Mutational analysis of a minibinder against CowN

The target is the N(2)-fixation sustaining protein CowN from Arcobacter nitrofigilis.

Target sequence: MSNFEIRVNESYESFKNIDCFENACVVIDNMLRVLENPKNMNIYWKKIVPMIPKAYYDRDPKSDTKEELLYLVCSNSFYLDELFEKAEDEQAINALSKCEQECC

Starting binder sequence: NPEMDRLLRRGRRHALRAIAIARASPGDAERYLRRARDYLDRIELGFELGPSPEARRIVEDVRRAL

Predicted structure:
């Protein structure tokens, strides 16, 4: 399959069956919930939380910061994986895995 | 910071895997190199927040591979 056809397939699947903005929002929902426990908060997450873009808080999939939201989730995937595993939070682990597989 | 060093070792593994995939699959190269660069951004942030000789080496390893 050509590179163009592969890229077109990914775009079509994202448009039709995959909602990457929602996937990223769900991951951030779980991140913030897990971080409510001070045991899970640290210097790294204190730095990351202010970086959450407006798109998340507005829940606006047409926001000009929606790509920044996905970037934040995808770039932090290895940190989020450890955070959620240490918290033993299966819902968060599954949300992250779904977002990683579909959108990163 | 031993916690940060451990997380950065995990980050290096993921970044280097993404680079290897990009080299093995030219059709996916742009996507996987972007992923590796995004991981490097977080590795560099982790080093900034918790510097150590190992963290510096991890940053350098990923930069060199890119």
């Amino acid at each position: 399959m050509s590179n163009f056809e592969i890229r077109v397939n990914e775009s079509y699947e994202s448009f039709k069956n995959i909602d990457c903005f929602e996937n990223a929002c769900v991951v951030i929902d779980n991140m913030l919930r897990v971080l409510e426990n001070p045991k899970n908060m640290n210097i790294y997450w204190k730095k990351i939380v202010p970086m959450i873009p407006k798109a998340y808080y507005d829940r606006d999939p047409k926001s000009d910061t929606k790509e920044e939201l996905l970037y934040l989730v995808c770039s932090n995937s290895f940190y989020l994986d450890e955070l959620f595993e240490k918290a033993e939070d299966e819902q968060a682990i599954n949300a992250l895995s779904k977002c990683e597989q579909e959108c990163c | 910071n031993p916690e940060m060093d451990r997380l950065l070792r995990r980050g290096r593994r993921h970044a280097l895997r993404a680079i290897a995939i990009a080299r093995a699959s030219p059709g996916d190269a742009e996507r996987y190199l972007r992923r590796a660069r995004d991981y490097l951004d977080r590795i560099e942030l982790g080093f900034e927040l918790g510097p150590s000789p190992e963290a510096r080496r991890i940053v350098e390893d990923v930069r060199r591979a890119l």

All structures and effects on binding described here are computed with a model, and none has been measured.

The first design combines H14W, in the binder's first helix, with D38Y and R42F, in its second. Initially, His14 touches target Phe78, Asp38 touches target Tyr71 and Ser75, and Arg42 lies against target Ser75, Asn76, Phe78 and Tyr79. The predicted outcome for binding, compared with the starting design, is a gain. Trp14 adds target Ser77 and Asp81, while Tyr38 keeps the aspartate's partners. Phe42 leaves target Phe78 and Tyr79 and reaches Ile48, Met51, Tyr71 and Leu72. This largely nonpolar pocket plausibly suits a phenyl ring better than a charged group, although no single mutation can be credited. All three are carried forward in the new parent, the best design so far, on which further mutations are made.

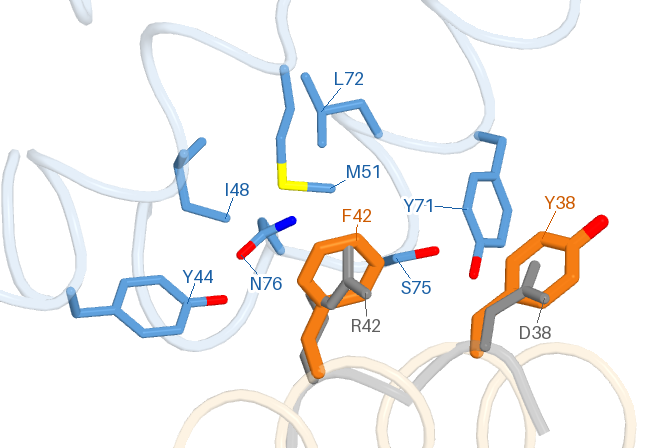
R42F and D38Y with target Tyr44, Ile48, Met51, Tyr71, Leu72 and Ser75, showing old side chains in gray, new ones in orange and target residues in blue. Throughout, dashed lines are the polar contacts of just the one model drawn; the text follows the consensus of the predictions, so the two can differ.

G11M replaces a first-helix glycine that only grazes target Phe78. Assessed against the parent, the variant is predicted to bind far worse. The model cannot place it on the target reliably, possibly because a long side chain leaves too little room for Phe78.

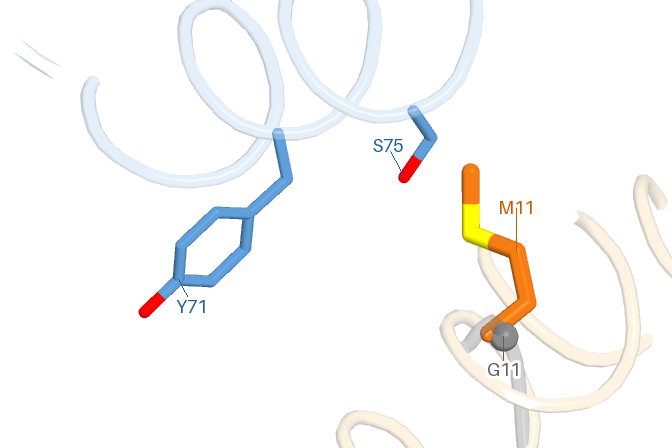
G11M with target Tyr71 and Ser75, the parent superimposed on the new pose.

Y38L replaces the tyrosine that rests on target Tyr71 and Ser75. Modelled affinity for the target worsens sharply. Leu38 retains only Tyr71. Binder Tyr39 also shifts its hydrogen bond from target Ser77 to the Cys74 backbone, and binder Trp14 loses target Asp81. In this setting, the ring may help to keep neighboring contacts aligned.

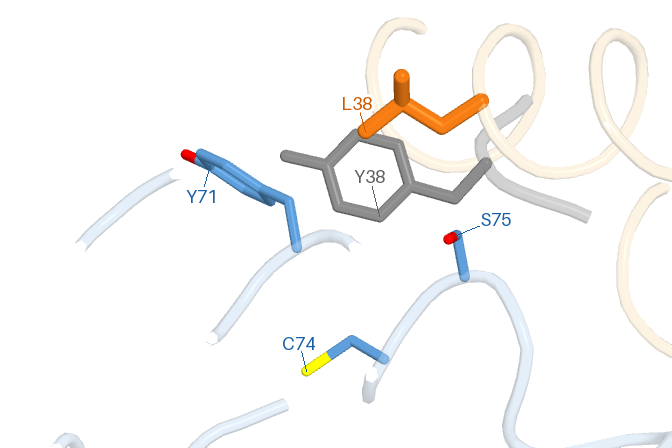
Y38L with target Tyr71, Cys74 and Ser75.

R6E, W14K and F42M are made together. In the parent, Arg6 of the first helix forms a salt bridge with target Glu82 close to Lys86, Trp14 covers target Ser77, Phe78 and Asp81, and Phe42 fills the nonpolar pocket. Predicted affinity after these mutations is greatly reduced. Glu6 has no stable partner, and Lys14 keeps only Phe78. Met42 lies outside the pocket, by target Phe78 and Tyr79, with a backbone hydrogen bond to the latter. Lost charge pairing and lost aromatic packing may both contribute.

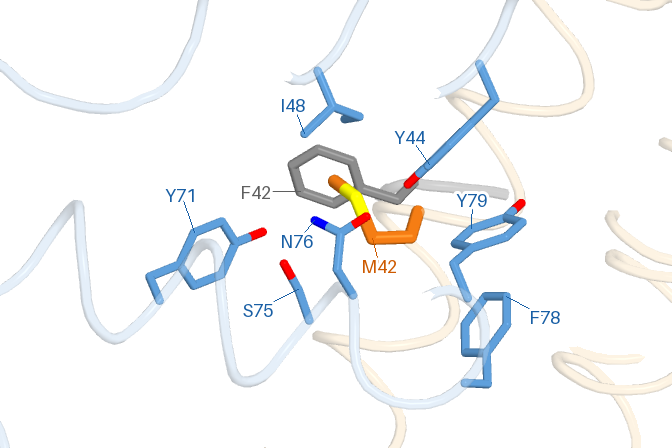
F42M with target Tyr44, Ile48, Tyr71, Ser75, Asn76, Phe78 and Tyr79.

The next design carries R6N, G11V and R31W. These alter the arginine paired with target Glu82, the glycine beside target Phe78, and a second-helix arginine that hydrogen-bonds to the backbone of target Cys104. According to the model, binding moves steeply downward from the parent. No reliable complex emerges, so contacts cannot apportion the loss, although crowding at position 11 would agree with G11M.

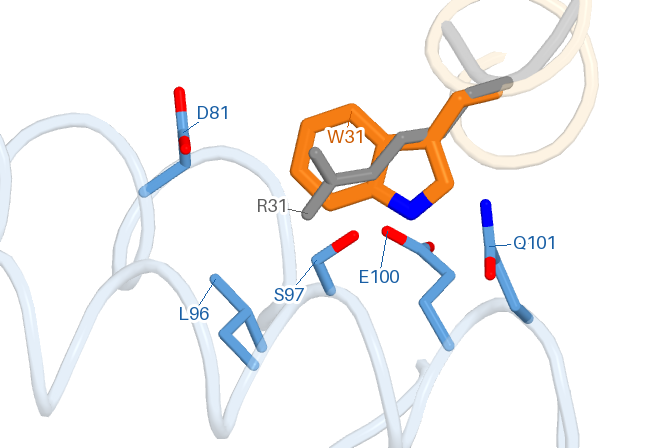
R31W with target Asp81, Leu96, Ser97, Glu100 and Gln101, the parent superimposed on the new pose.

G11I puts a branched, nonpolar residue in place of the glycine next to target Phe78. Its computed consequence for complex formation is a large loss. The binder's placement is again uncertain. Isoleucine carries bulk close to the backbone and may prevent the helix from approaching the target closely.

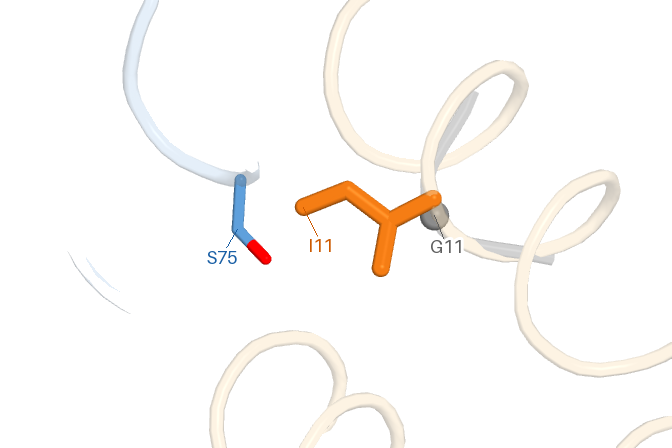
G11I with target Ser75, the parent superimposed on the new pose.

R34I changes a second-helix arginine that makes only glancing contact with target Cys104. With the parent as the point of comparison, the predicted outcome is a large loss of binding. Ile34 finds no lasting partner, while binder Trp14 loses target Ser77 and Asp81, and binder Arg10 stops packing against target Glu82. The effect may be indirect, since the arginine's own contact hardly explains it.

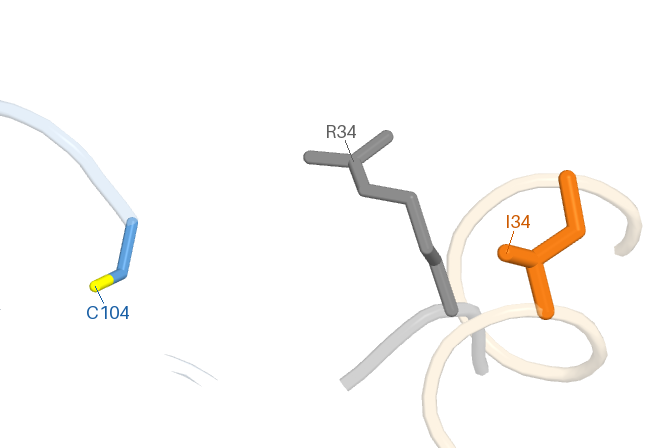
R34I with target Cys104.

R35Y, Y38S and F42Y all fall in the second helix. Arg35 touches target Cys104 and hydrogen-bonds to its backbone, Tyr38 meets target Tyr71 and Ser75, and Phe42 occupies the pocket. The model judges this variant's binding far worse than the parent's. Tyr35 preserves the hydrogen bond, but Ser38 loses Tyr71, and Tyr42 gives up target Met51 and Tyr71 while gaining Tyr44. Salt bridges from binder Arg6 to target Glu82 and from binder Arg10 to target Asp81 also disappear. A hydroxyl may fit the pocket poorly, though its effect is not isolated.

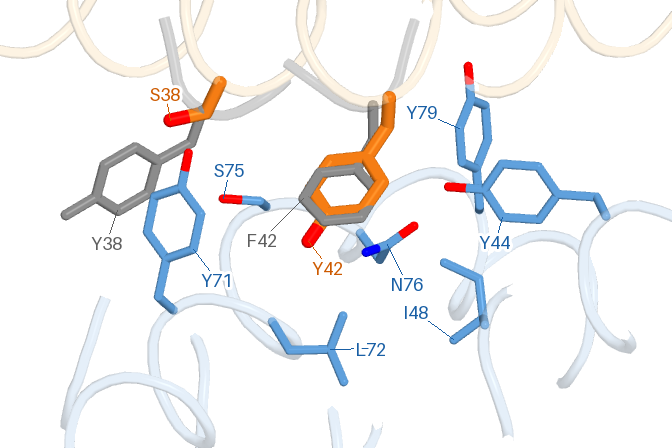
F42Y and Y38S with target Tyr44, Ile48, Tyr71, Leu72, Ser75 and Asn76.

W14K, now made alone, removes the indole ring from target Ser77, Phe78 and Asp81. Computed affinity for the target worsens greatly. Lys14 forms a hydrogen bond to Ser77 and a salt bridge with target Glu100 but leaves Phe78, and binder Arg10 loses its bridge to Asp81. The new polar contacts apparently do not make up for those displaced.

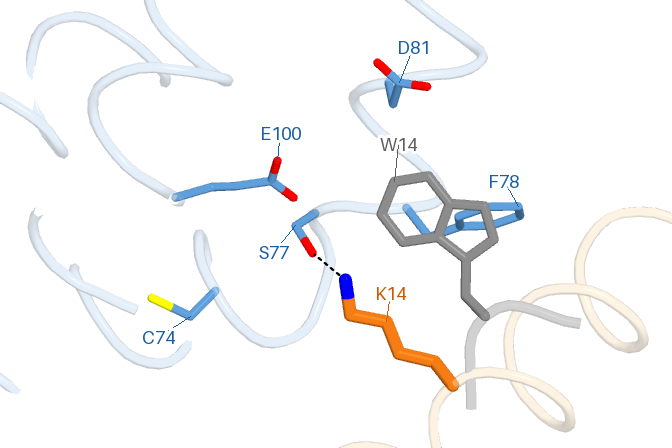
W14K with target Cys74, Ser77, Phe78, Asp81 and Glu100.

L8Y replaces a first-helix leucine that just brushes target Tyr79. Affinity after this mutation is predicted to be greatly reduced. Tyr8 makes no persistent contact with the target. Elsewhere, binder Arg10 packs against target Asp81, and binder Arg31 gains packing against target Cys104 and a hydrogen bond to the Gln101 backbone. These added contacts do not explain the loss, which might instead arise in the binder's own packing.

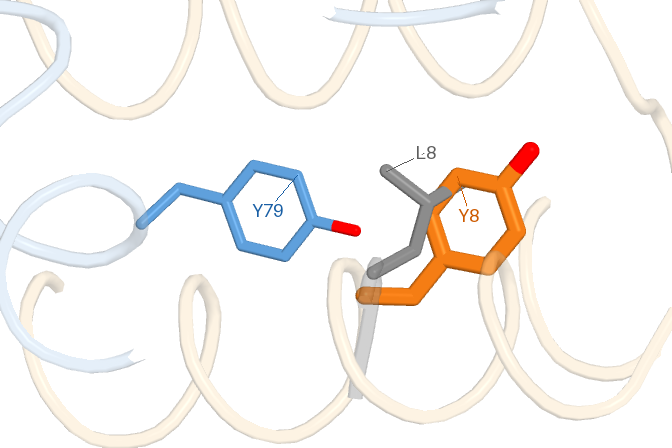
L8Y with target Tyr79.

Another design joins W14K and F42M with L49I. Besides the tryptophan over target Phe78 and the phenylalanine in the pocket, it changes a second-helix leucine touching target Tyr44 and Lys47. In the model, binding moves downward relative to the parent. Lys14 touches Phe78 and pairs with target Asp81, and Ile49 adds target Ile43, but Met42 again misses the pocket, a likely cost. The loss is milder than with W14K alone, suggesting that the accompanying mutations partly offset it.

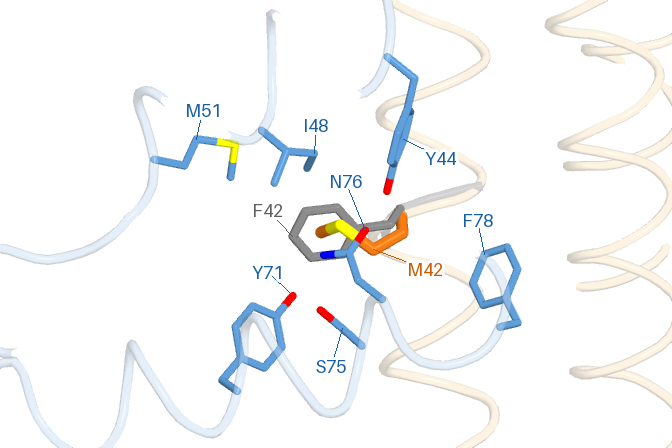
F42M with target Tyr44, Ile48, Met51, Tyr71, Ser75, Asn76 and Phe78.

N1L changes the binder's first residue, a loop asparagine with no regular partner on the target. It makes essentially no difference to predicted complex formation, and the parent is kept. Leu1 only skims target Ile43, probably too lightly to bury much nonpolar surface.

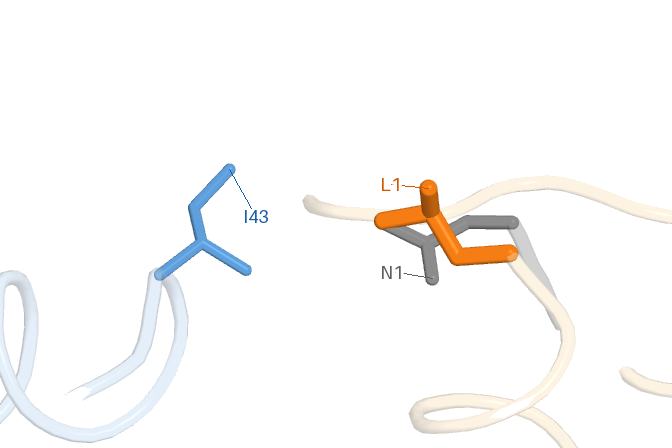
N1L with target Ile43.

R31V, Y38N and F42L are combined in the second helix. They replace the arginine bonded to the backbone of target Cys104, the tyrosine against target Tyr71 and Ser75, and the phenylalanine in the pocket. Compared with the parent, the computed outcome for binding is a large loss. The modelled complex is too uncertain for its contacts to be read. Shrinking two neighboring aromatic residues may remove much of what seats this helix, but the share of each mutation is unknown.

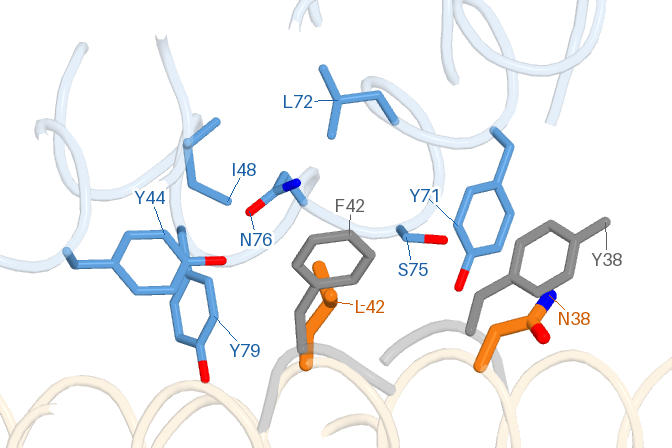
F42L and Y38N with target Tyr44, Ile48, Tyr71, Leu72, Ser75, Asn76 and Tyr79.

The next design carries W14E, Y38L and L49I. In the parent, Trp14 covers target Ser77, Phe78 and Asp81, Tyr38 meets target Tyr71 and Ser75, and Leu49 touches target Tyr44 and Lys47. The model judges this variant's binding about equivalent to the parent's, and it is not carried forward. Glu14 keeps Phe78, Leu38 reaches target Cys74 as well as Tyr71 and Ser75, and Ile49 adds target Ile43. Binder Met4 and Phe42 both gain target Tyr44, while binder Arg10 loses its bridge to Asp81. The added packing may balance what is lost. Since Y38L alone is predicted to be very costly, the value of the ring at position 38 seems to depend on the surrounding sequence.

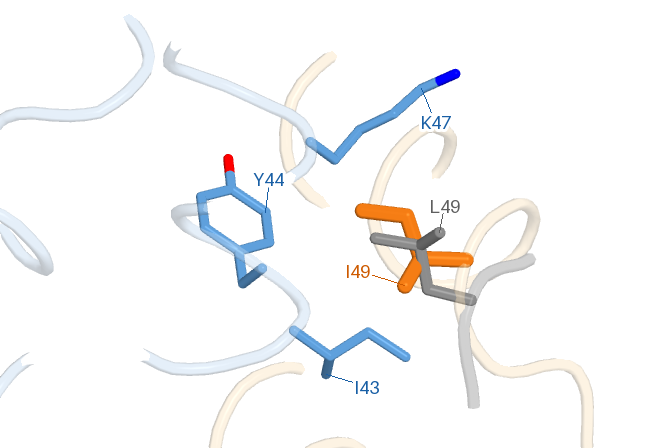
L49I with target Ile43, Tyr44 and Lys47.

G11V, now made alone, puts valine in place of the glycine at the edge of target Phe78. Predicted affinity for the target worsens sharply. The model settles on no dependable arrangement, as with methionine and isoleucine, which suggests that this position lacks room even for valine. This mutation could by itself account for the loss in the design that also carries R6N and R31W.

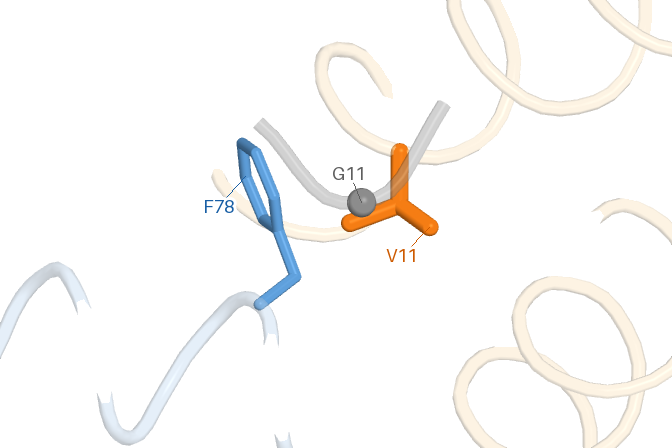
G11V with target Phe78.

I43M alters the binder's Ile43, a second-helix residue that scarcely reaches target Phe78. Modelled affinity after the mutation is slightly improved. Met43 rests against the Phe78 ring, probably because its longer, unbranched side chain can span a gap that isoleucine cannot. This design becomes the parent.

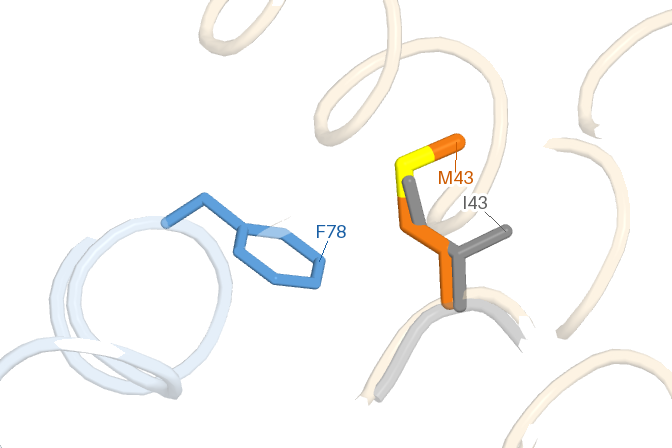
I43M with target Phe78.

G46A adds a methyl group to a second-helix glycine in faint contact with target Tyr44. According to the model, binding moves upward from the parent. Ala46 packs against Tyr44, binder Phe42 now touches the same tyrosine, and binder Met4 and Leu49 both gain target Ile43. The methyl group plausibly fills a small gap, and alanine's preference for helices may also steady this segment. The mutation is carried forward in the new parent.

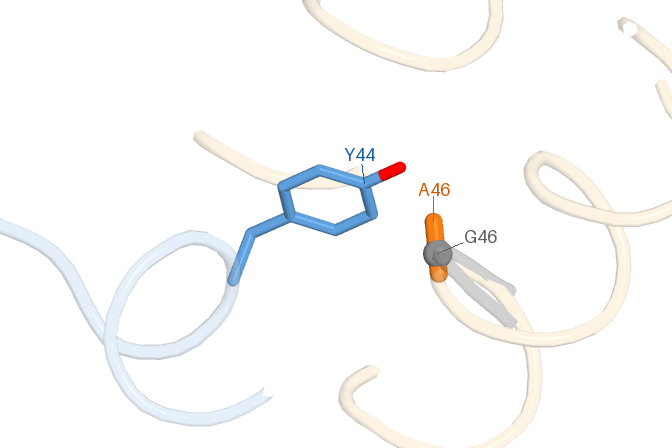
G46A with target Tyr44.

F42L replaces the phenylalanine that now contacts target Tyr44, Ile48, Met51, Tyr71, Leu72, Ser75 and Asn76. The predicted consequence for complex formation is a large loss. Leu42 keeps Tyr44, Ser75 and Asn76 and picks up target Phe78, but no longer reaches Ile48, Met51, Tyr71 or Leu72. Binder Arg10 also loses its salt bridge to target Glu82, and binder Tyr39 its hydrogen bond to target Ser77. Nonpolar character alone appears insufficient here, and the pocket probably calls for the length and flat shape of a phenyl ring.

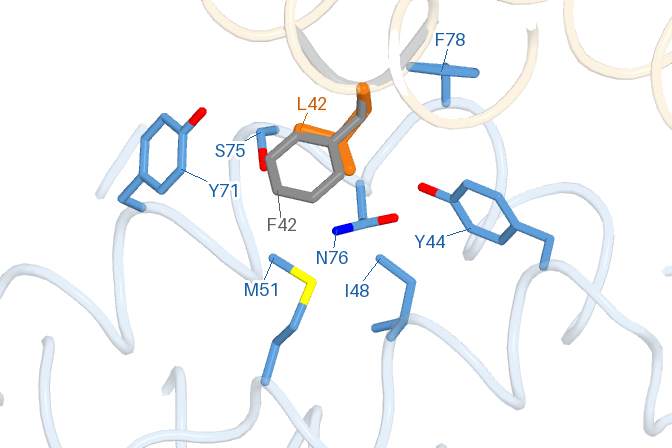
F42L with target Tyr44, Ile48, Met51, Tyr71, Ser75, Asn76 and Phe78.

The best design overall carries H14W, D38Y, R42F, I43M and G46A. It is predicted to bind far better than the starting design, and its interface is modelled with confidence.

Final binder sequence: NPEMDRLLRRGRRWALRAIAIARASPGDAERYLRRARYYLDFMELAFELGPSPEARRIVEDVRRAL

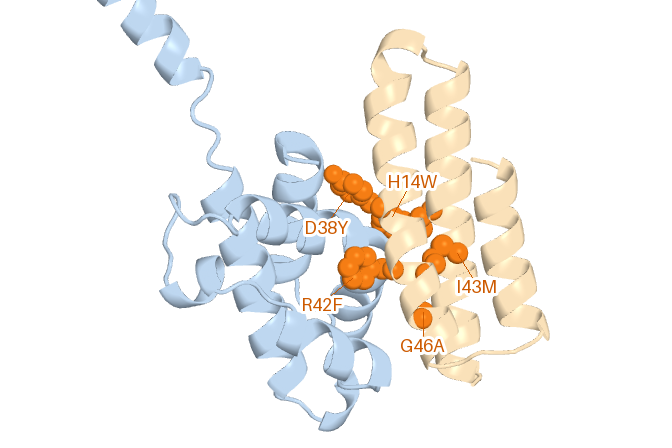
The final complex, with the target in pale blue, the binder in pale orange and the side chains that differ from the start as orange spheres.

Against CowN, the predictions favor a binder anchored by phenylalanine at position 42, in the pocket formed by target Ile48, Met51, Tyr71 and Leu72. Nearby, alanine at 46 joins binder Met4, Leu7, Leu45 and Leu49 in a nonpolar cover over target Tyr44 and its neighbors. Around target Phe78, they favor glycine at 11, tryptophan at 14 and, slightly, methionine at 43, while tyrosine at 38 suits target Tyr71 and Ser75. The rings at 14 and 38 are not indispensable, since W14E, Y38L and L49I together leave predicted binding about unchanged.

Polar contacts complete the modelled interface, although none of the following residues is mutated alone. Binder Arg6 pairs with target Glu82, binder Arg10 with target Asp81, Glu82 and Glu85, and binder Tyr39 and Asp41 hydrogen-bond to target Ser77 and Tyr71, respectively. The predictions disfavor valine, isoleucine or methionine at 11, lysine at 14, leucine at 42 and Y38L on its own. Methionine and tyrosine at 42 also accompany predicted losses, though only tested in combinations. Leu8 and Arg34 appear worth keeping as well, since a residue that hardly meets the target is not necessarily free to change.